Minibinder variants against a Moraxellaceae CdiA-CT RNase A domain-containing protein

This site on a CdiA-CT RNase A domain-containing protein from Moraxellaceae bacteria mixes lysines, arginines and a histidine with exposed hydrophobic side chains. A binder has to cover the greasy parts without leaving nearby charges cut off from both water and a partner. All structures and binding effects described here are computed, not measured.

Target sequence: MWVHNADCCGVDQKLIDNLSKPLSKSTKDHIIKRHDYNEIRQQIDTIMNKTGKSKQDAFNMLNLSNRTFFNKNWDQNTIVKATEYAKQDAIGKNVTSGNHTVVYRGEKITINISNDRKVSTAYGHYKYNINDF

Starting binder, 81 residues: SLRRRVRRLKRKVRRALARFRRALAAARGSSGAIRRSLRSDISFALFLLENLDEAENTEDEAEMRDEYRTFAQLAREFFGL

Predicted structure:
């Protein structure tokens, strides 16, 4: 029985097709909710105002000490464009799973490509301390 | 499963939100303080739902777990869920 090599498998083409699609709304929302400085600032404020927790408690509850962010001056559109740019760079370099890091507008960003060939997350490389919020 | 737990918590928060909305509607003659408190509860329930919806759609299991723990704790502490 003759066996297909990787280039002959329809699974590989379907996976490449999946990665080529624009970012879904849910993926964009996830990236923003976790890695956009402005969004996280709003979450901290909401928690403090509603629950009375200190800024330190809100920061700790959101697990922000190890979280990395896009440049705080980037708006959501720029974050999405950076993520799409990194995705296209990965495709062009035949990186179809795992972390892929690029420079966009002078800033290092990373995307993760799942085994299903979808962008699962993206993040910048800034760590922001509690005093930055 | 973790995603199932997120969906279950979302349902609990939706039920609480519905209760708050009914209470606000019934409070048309109540003091401003009572109505403001109900609107605050509604606002926070919507905040929780937005974040739980995002968590449910998260592909990365570790990130989903991280988000679930945060917002489940808030739901428990603030709404008793």
């Amino acid at each position: 029985m003759w066996v297909h090599n990787a280039d002959c498998c329809g699974v590989d083409q379907k996976l490449i097709d999946n990665l080529s699609k624009p970012l879904s709304k849910s993926t964009k929302d996830h990236i923003i909710k976790r890695h956009d400085y402005n969004e996280i600032r709003q979450q901290i404020d909401t928690i403090m105002n509603k629950t009375g927790k200190s800024k330190q408690d809100a920061f700790n509850m959101l697990n922000l000490s190890n979280r990395t962010f896009f440049n705080k001056n980037w708006d959501q559109n720029t974050i999405v464009k950076a993520t799409e740019y990194a995705k296209q760079d990965a495709i062009g370099k035949n990186v179809t799973s795992g972390n892929h890091t690029v420079v966009y507008r002078g800033e290092k960003i990373t995307i993760n490509i799942s085994n299903d060939r979808k962008v699962s997350t993206a993040y910048g490389h800034y760590k922001y301390n509690i005093n930055d919020f | 499963s973790l995603r199932r737990r997120v969906r279950r918590l979302k349902r609990k928060v939706r039920r609480a939100l519905a209760r708050f909305r009914r209470a606000l509607a019934a409070a048309r003659g109540s003091s401003g303080a009572i109505r403001r408190s109900l609107r605050s509860d509604i606002s926070f329930a919507l905040f929780l739902l937005e974040n739980l919806d995002e968590a449910e759609n998260t592909e990365d299991e570790a990130e989903m777990r991280d988000e679930y723990r945060t917002f489940a704790q808030l739901a428990r502490e603030f709404f008793g869920l």

The binder meets the target with helices 2 and 3 and the loop between them. Each variant is made from, and compared with, the current lead, initially the starting design.

D60P changes a loop aspartate that only grazes target S120. If this mutation is made, binding is likely to be poorer, so it is dropped. Proline rests against S120, but binder E59 loses that contact and binder E67 leaves target R34. The rigid ring may distort the approach to helix 3.

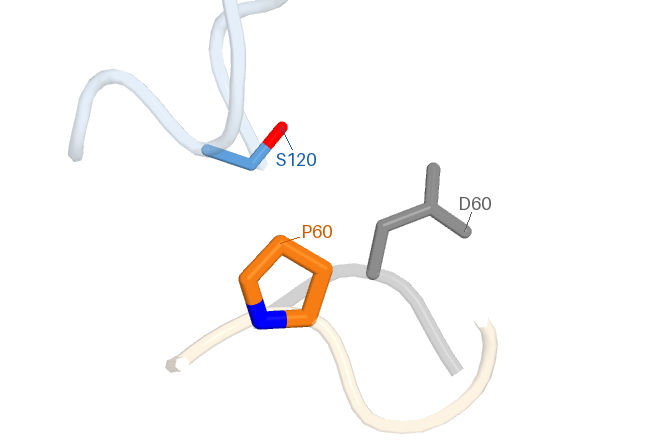
D60P beside target S120, with the old side chain in gray, the new one in orange and the target in blue. Only one of the repeated predictions is pictured each time, with dashes for its possible hydrogen bonds; the discussion ignores those that don't recur across predictions.

E77Q replaces a helix 3 glutamate that forms a salt bridge with target K53. In this binder, it is predicted to reduce binding, and E77 stays. Glutamine still hydrogen bonds to K53, which suggests that the charge itself matters.

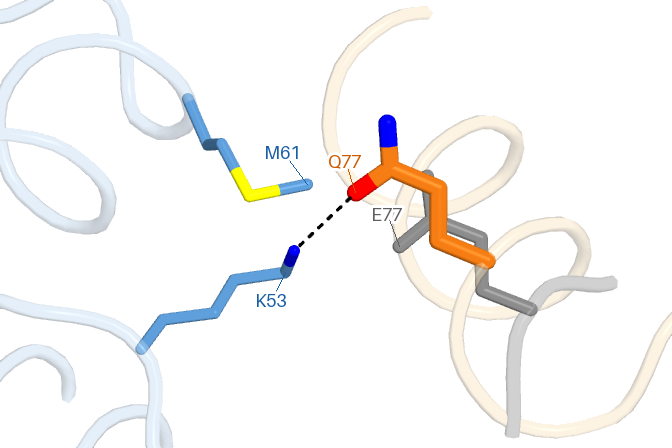
E77Q with target K53 and M61.

D41A+E63M alters a helix 2 aspartate with no stable partner and a helix 3 glutamate that hydrogen bonds to target H30 and T121 and pairs with target R34. For this binder, the pair is expected to hinder binding severely and is discarded. No reliable bound structure emerges. Methionine cannot supply those polar bonds, a plausible cause, though neither mutation is tested alone.

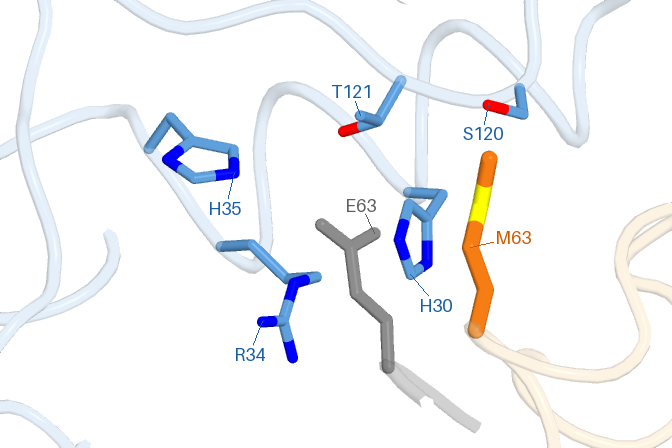
E63M among target H30, R34, H35, S120 and T121.

E77D shortens the acid facing target K53. With this change, binding is likely to be comparable, and the current lead stands. Aspartate keeps the salt bridge, so charge appears to count for more than length here.

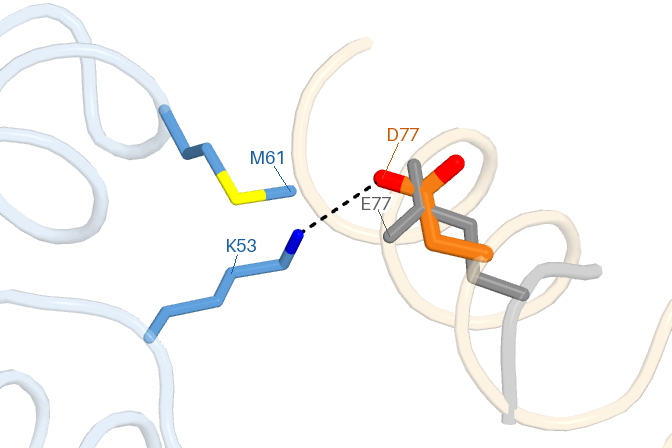
E77D with target K53 and M61.

F44G+N57L changes two helix 2 residues: F44 lies against target K50 and T51, and N57 against target S26. The pair sharply reduces predicted binding and is not kept. The binder's placement becomes uncertain. Glycine removes the ring and may loosen the helix, although leucine could contribute too.

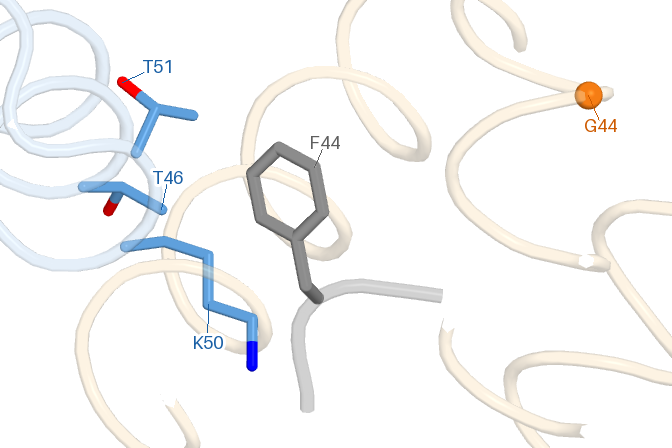
F44G, overlaid on the earlier design's pose, near target T46, K50 and T51.

D66T+E67I replaces adjacent helix 3 acids. D66 pairs with target R34 and R67 and hydrogen bonds to target N63, while E67 leans on R34. The combination is computed to hinder binding and is set aside. T66 still touches N63 and I67 touches R34, but the salt bridges vanish, as do hydrogen bonds elsewhere to target H30 and Q43. Losing the arginines' partner probably explains the cost.

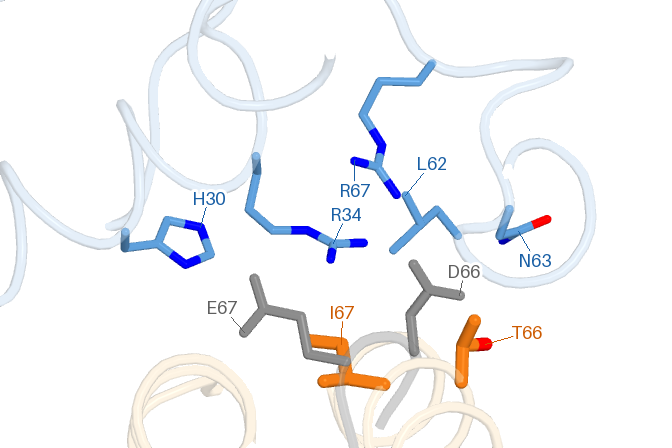
D66T+E67I near target R34, N63 and R67.

S40H+E54V involves helix 2, where S40 brushes target K50, and E54 contacts target D29 and K33 and hydrogen bonds to target H30. If both mutations are made, binding is likely to be similar, so neither is retained. Histidine packs against K50 and bonds to its backbone, while valine keeps the packing but not the bond to H30. Gain and loss may cancel.

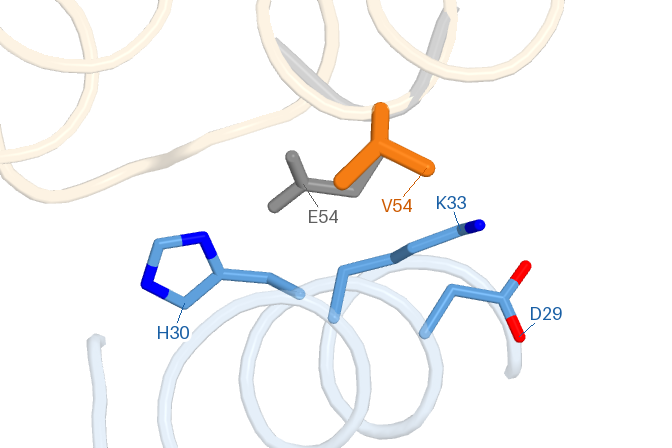
E54V against target D29, H30 and K33.

T58E+E63A changes two hydrogen-bond partners of target H30: loop residue T58, and E63, which also engages target R34 and T121. In this binder, the pair is predicted to reduce binding greatly and is dropped. No bound arrangement is dependable. This again points to E63, though a second mutation accompanies its loss both times.

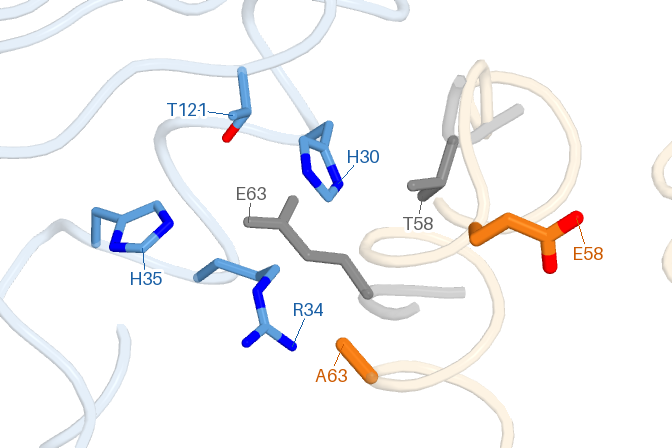
T58E+E63A, overlaid on the earlier design's pose, with target H30, R34, H35 and T121.

E67I alone replaces the glutamate resting on target R34. It is expected to help binding, and this variant becomes the current lead. Isoleucine only skims R34 and some contacts with target H30 and S120 disappear, so the contacts do not explain the gain. Thinning a cluster of binder acids may steady helix 3. The result implicates D66T in the earlier pair.

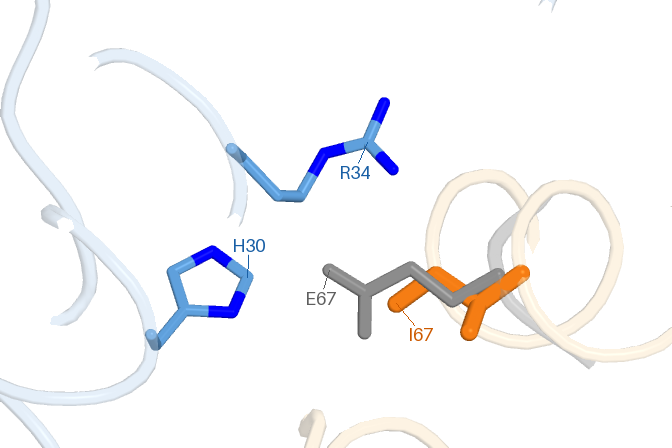
E67I beside target H30 and R34.

F44Q+D66E exchanges the ring beside target K50 for an amide and lengthens the acid paired with target R34 and R67. With both changes, binding is likely to be far poorer, and the current lead stands. The complex cannot be modelled with confidence. Since glutamate preserves the charge, the missing ring is the likelier cause.

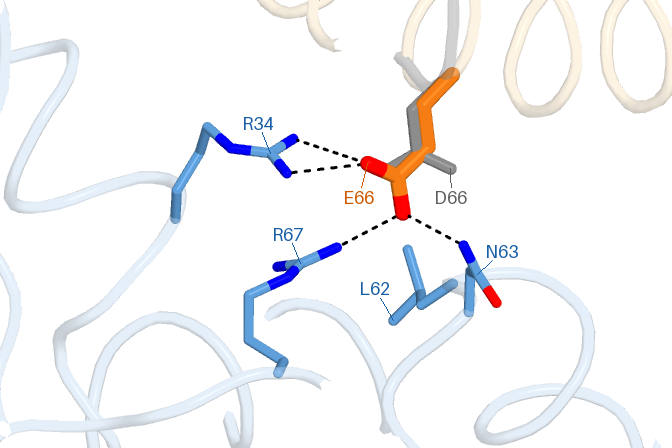
D66E with target R34, L62, N63 and R67.

F47E+T70S changes a helix 2 ring lying across target Q43, T46 and I47, and a helix 3 threonine that touches target M61 and L62 and bonds to the M61 backbone. The pair greatly reduces computed binding and is discarded. No convincing docked structure remains. A charge probably suits that partly hydrophobic patch poorly, though serine also gives up a methyl group.

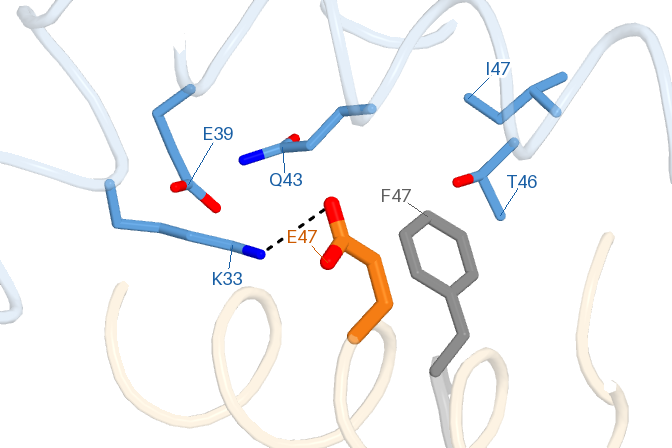
F47E facing target E39, Q43, T46 and I47.

D66E+F78V lengthens the partner of target R34 and R67 and shrinks a helix 3 residue now resting on target T51. For this binder, the pair is predicted to help binding and joins the current lead. E66 keeps both salt bridges, V78 meets target K50, and binder D41 gains a salt bridge to K50, while binder F44 leaves T51. Valine may let the lysine settle differently, but neither mutation can be credited alone.

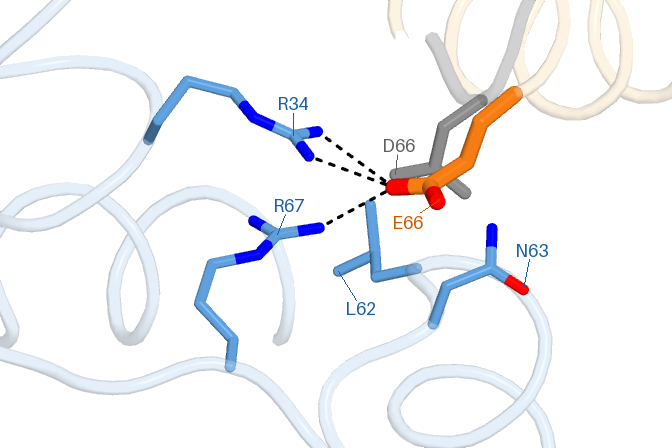
D66E among target R34, L62, N63 and R67.

E50D+T70W shortens the helix 2 acid paired with target K33 and enlarges the threonine on target M61. If these mutations are made, binding is likely to be poorer, so they are left out. D50 holds K33 but sits near the like charge of target E39. W70 keeps the backbone bond and reaches target L62, yet binder E66 loses both arginine salt bridges. Repulsion, crowding or both may be responsible.

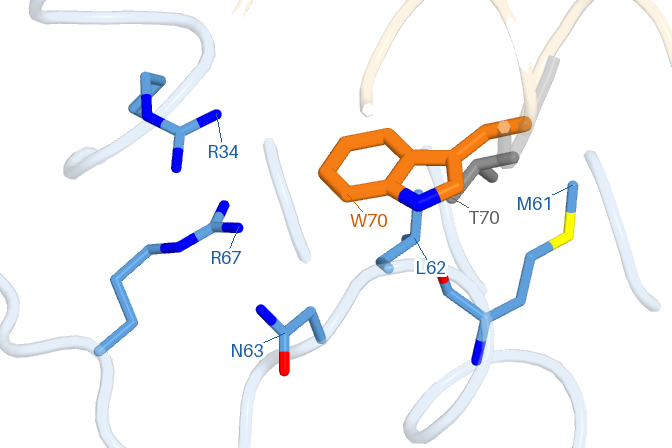
T70W near target R34, M61, L62, N63 and R67.

D41Y+F44M replaces the acid paired with target K50 and the ring against target T46 and K50. In this binder, the pair is expected to reduce binding sharply and is dropped. Tyrosine finds no stable partner, methionine retains only K50, and binder S40 and V78 lose that lysine. Binder L74 also leaves target I47. The contacts around K50 seem to depend on one another.

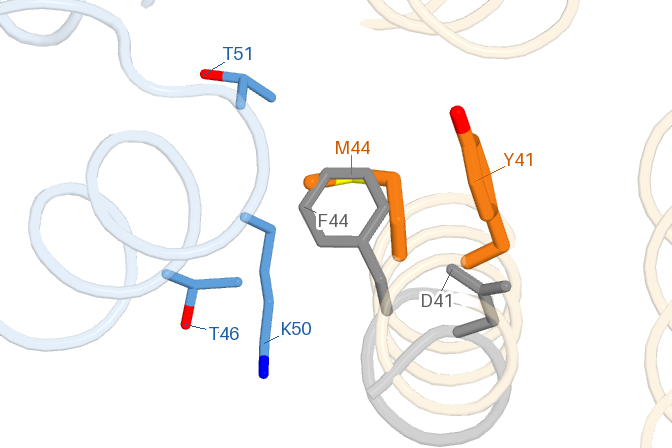
D41Y+F44M with target T46, K50 and T51.

E54Y+V78W puts aromatics in place of the glutamate on target H30 and K33 and the valine on target K50. The pair is computed to hinder binding severely and is not kept. Both residues retain their contacts, and tryptophan adds target T51, so the contacts leave the loss unexplained. Excess bulk is one possibility.

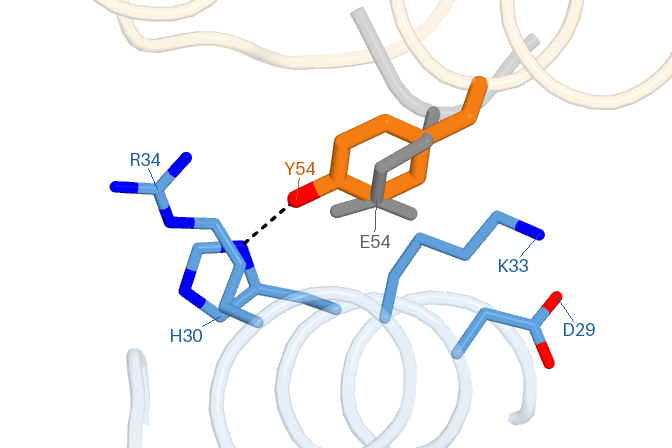
E54Y beside target D29, H30, K33 and R34.

N57A trims a residue at the end of helix 2 that now hardly reaches target S26. With alanine, binding is likely to be comparable, and N57 stays. Alanine has no lasting target contact, suggesting that the position is peripheral.

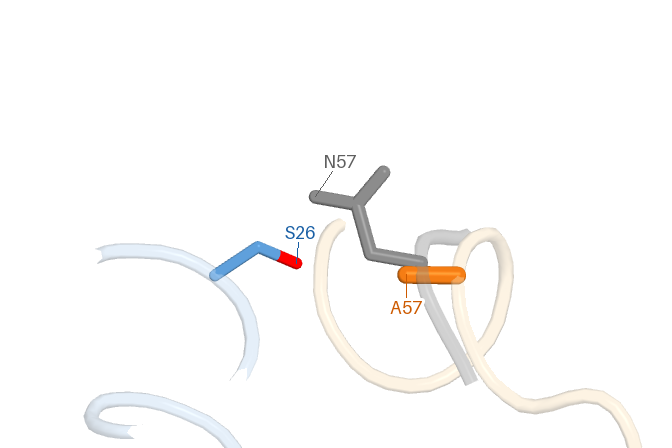
N57A near target S26.

N51Q extends a helix 2 amide in marginal contact with target K33 and Q43. It does not appreciably alter predicted binding, and the current lead is unchanged. Glutamine merely brushes those residues and target E39, so its extra reach apparently adds little.

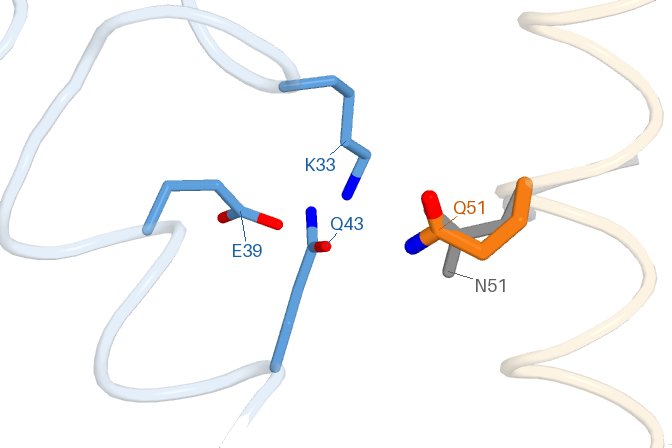
N51Q with target K33, E39 and Q43.

N51A+E54V removes that same amide, along with the glutamate that bonds to target H30 and rests on target K33. For this binder, the pair is expected to help binding and is carried forward. Alanine makes no steady contact, while valine packs against H30 and K33. Binder E63 regains its hydrogen bond to H30, and binder F71 meets target L62. Alanine may stabilize the helix while valine leaves H30 free for E63. Neither is isolated, and E54V alongside S40H gives no predicted gain.

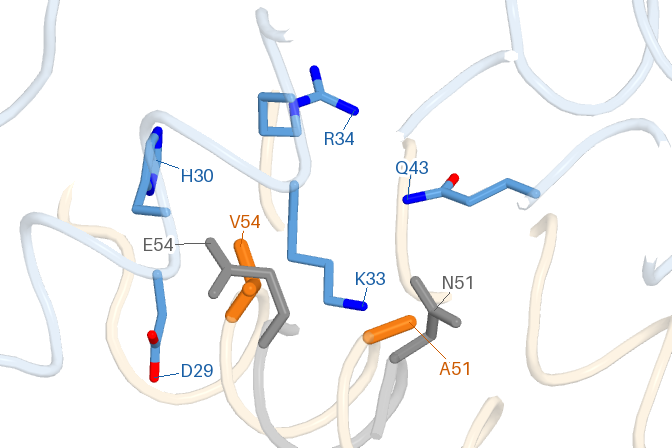
N51A+E54V with target D29, H30, K33, R34 and Q43.

S40W+F44W places tryptophans one turn apart on helix 2, where S40 hydrogen bonds to target K50 and F44 lies against target T46 and K50. If both mutations are made, binding is likely to be far poorer, so the current lead stands. The variant cannot be placed reliably on the target. Two bulky rings may crowd the contacts around K50, though either mutation could be responsible.

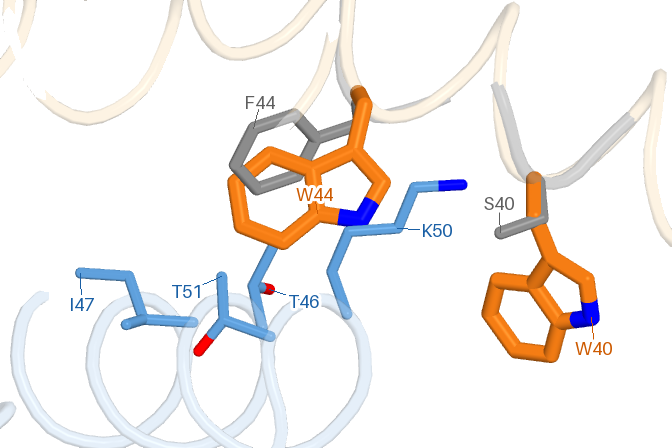
S40W+F44W, overlaid on the earlier design's pose, near target T46, I47, K50 and T51.

The best design overall is N51A+E54V+D66E+E67I+F78V. It is predicted to bind far better than the start, with a confidently modelled interface.

Final sequence: SLRRRVRRLKRKVRRALARFRRALAAARGSSGAIRRSLRSDISFALFLLEALDVAENTEDEAEMREIYRTFAQLAREVFGL

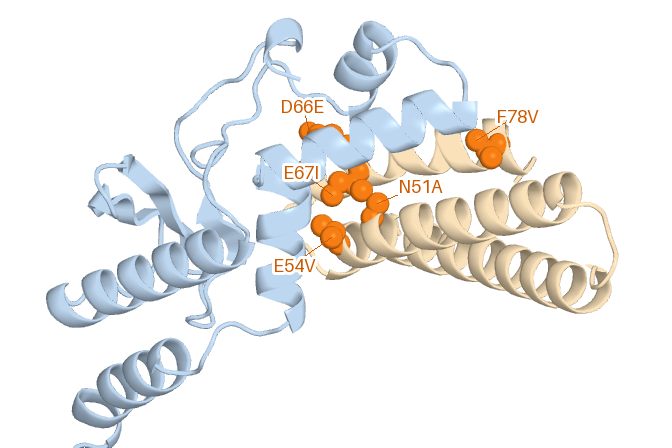
The final complex, with the target in pale blue, the binder in pale orange and side chains that differ from the start as orange spheres.

The predictions favor binder acids facing the target's basic residues: D41 with K50, E50 with K33, E63 with R34 and also H30, E66 with R34 and R67, and either acid at 77 with K53. They favor binder phenylalanines at 44 and 47 along the target helix running through Q43 and K50, with binder T70 and L74 covering target M61. Binder position 67 prefers isoleucine to glutamate, and compact nonpolar residues suit 51, 54 and 78.

The predictions argue against neutralizing the paired acids, replacing F44 or F47, placing proline at binder position 60, or adding large aromatics at 40, 54, 70 and 78. Apart from positions 60, 67 and 77, these preferences rest on paired mutations and modelled contacts, so they are less certain.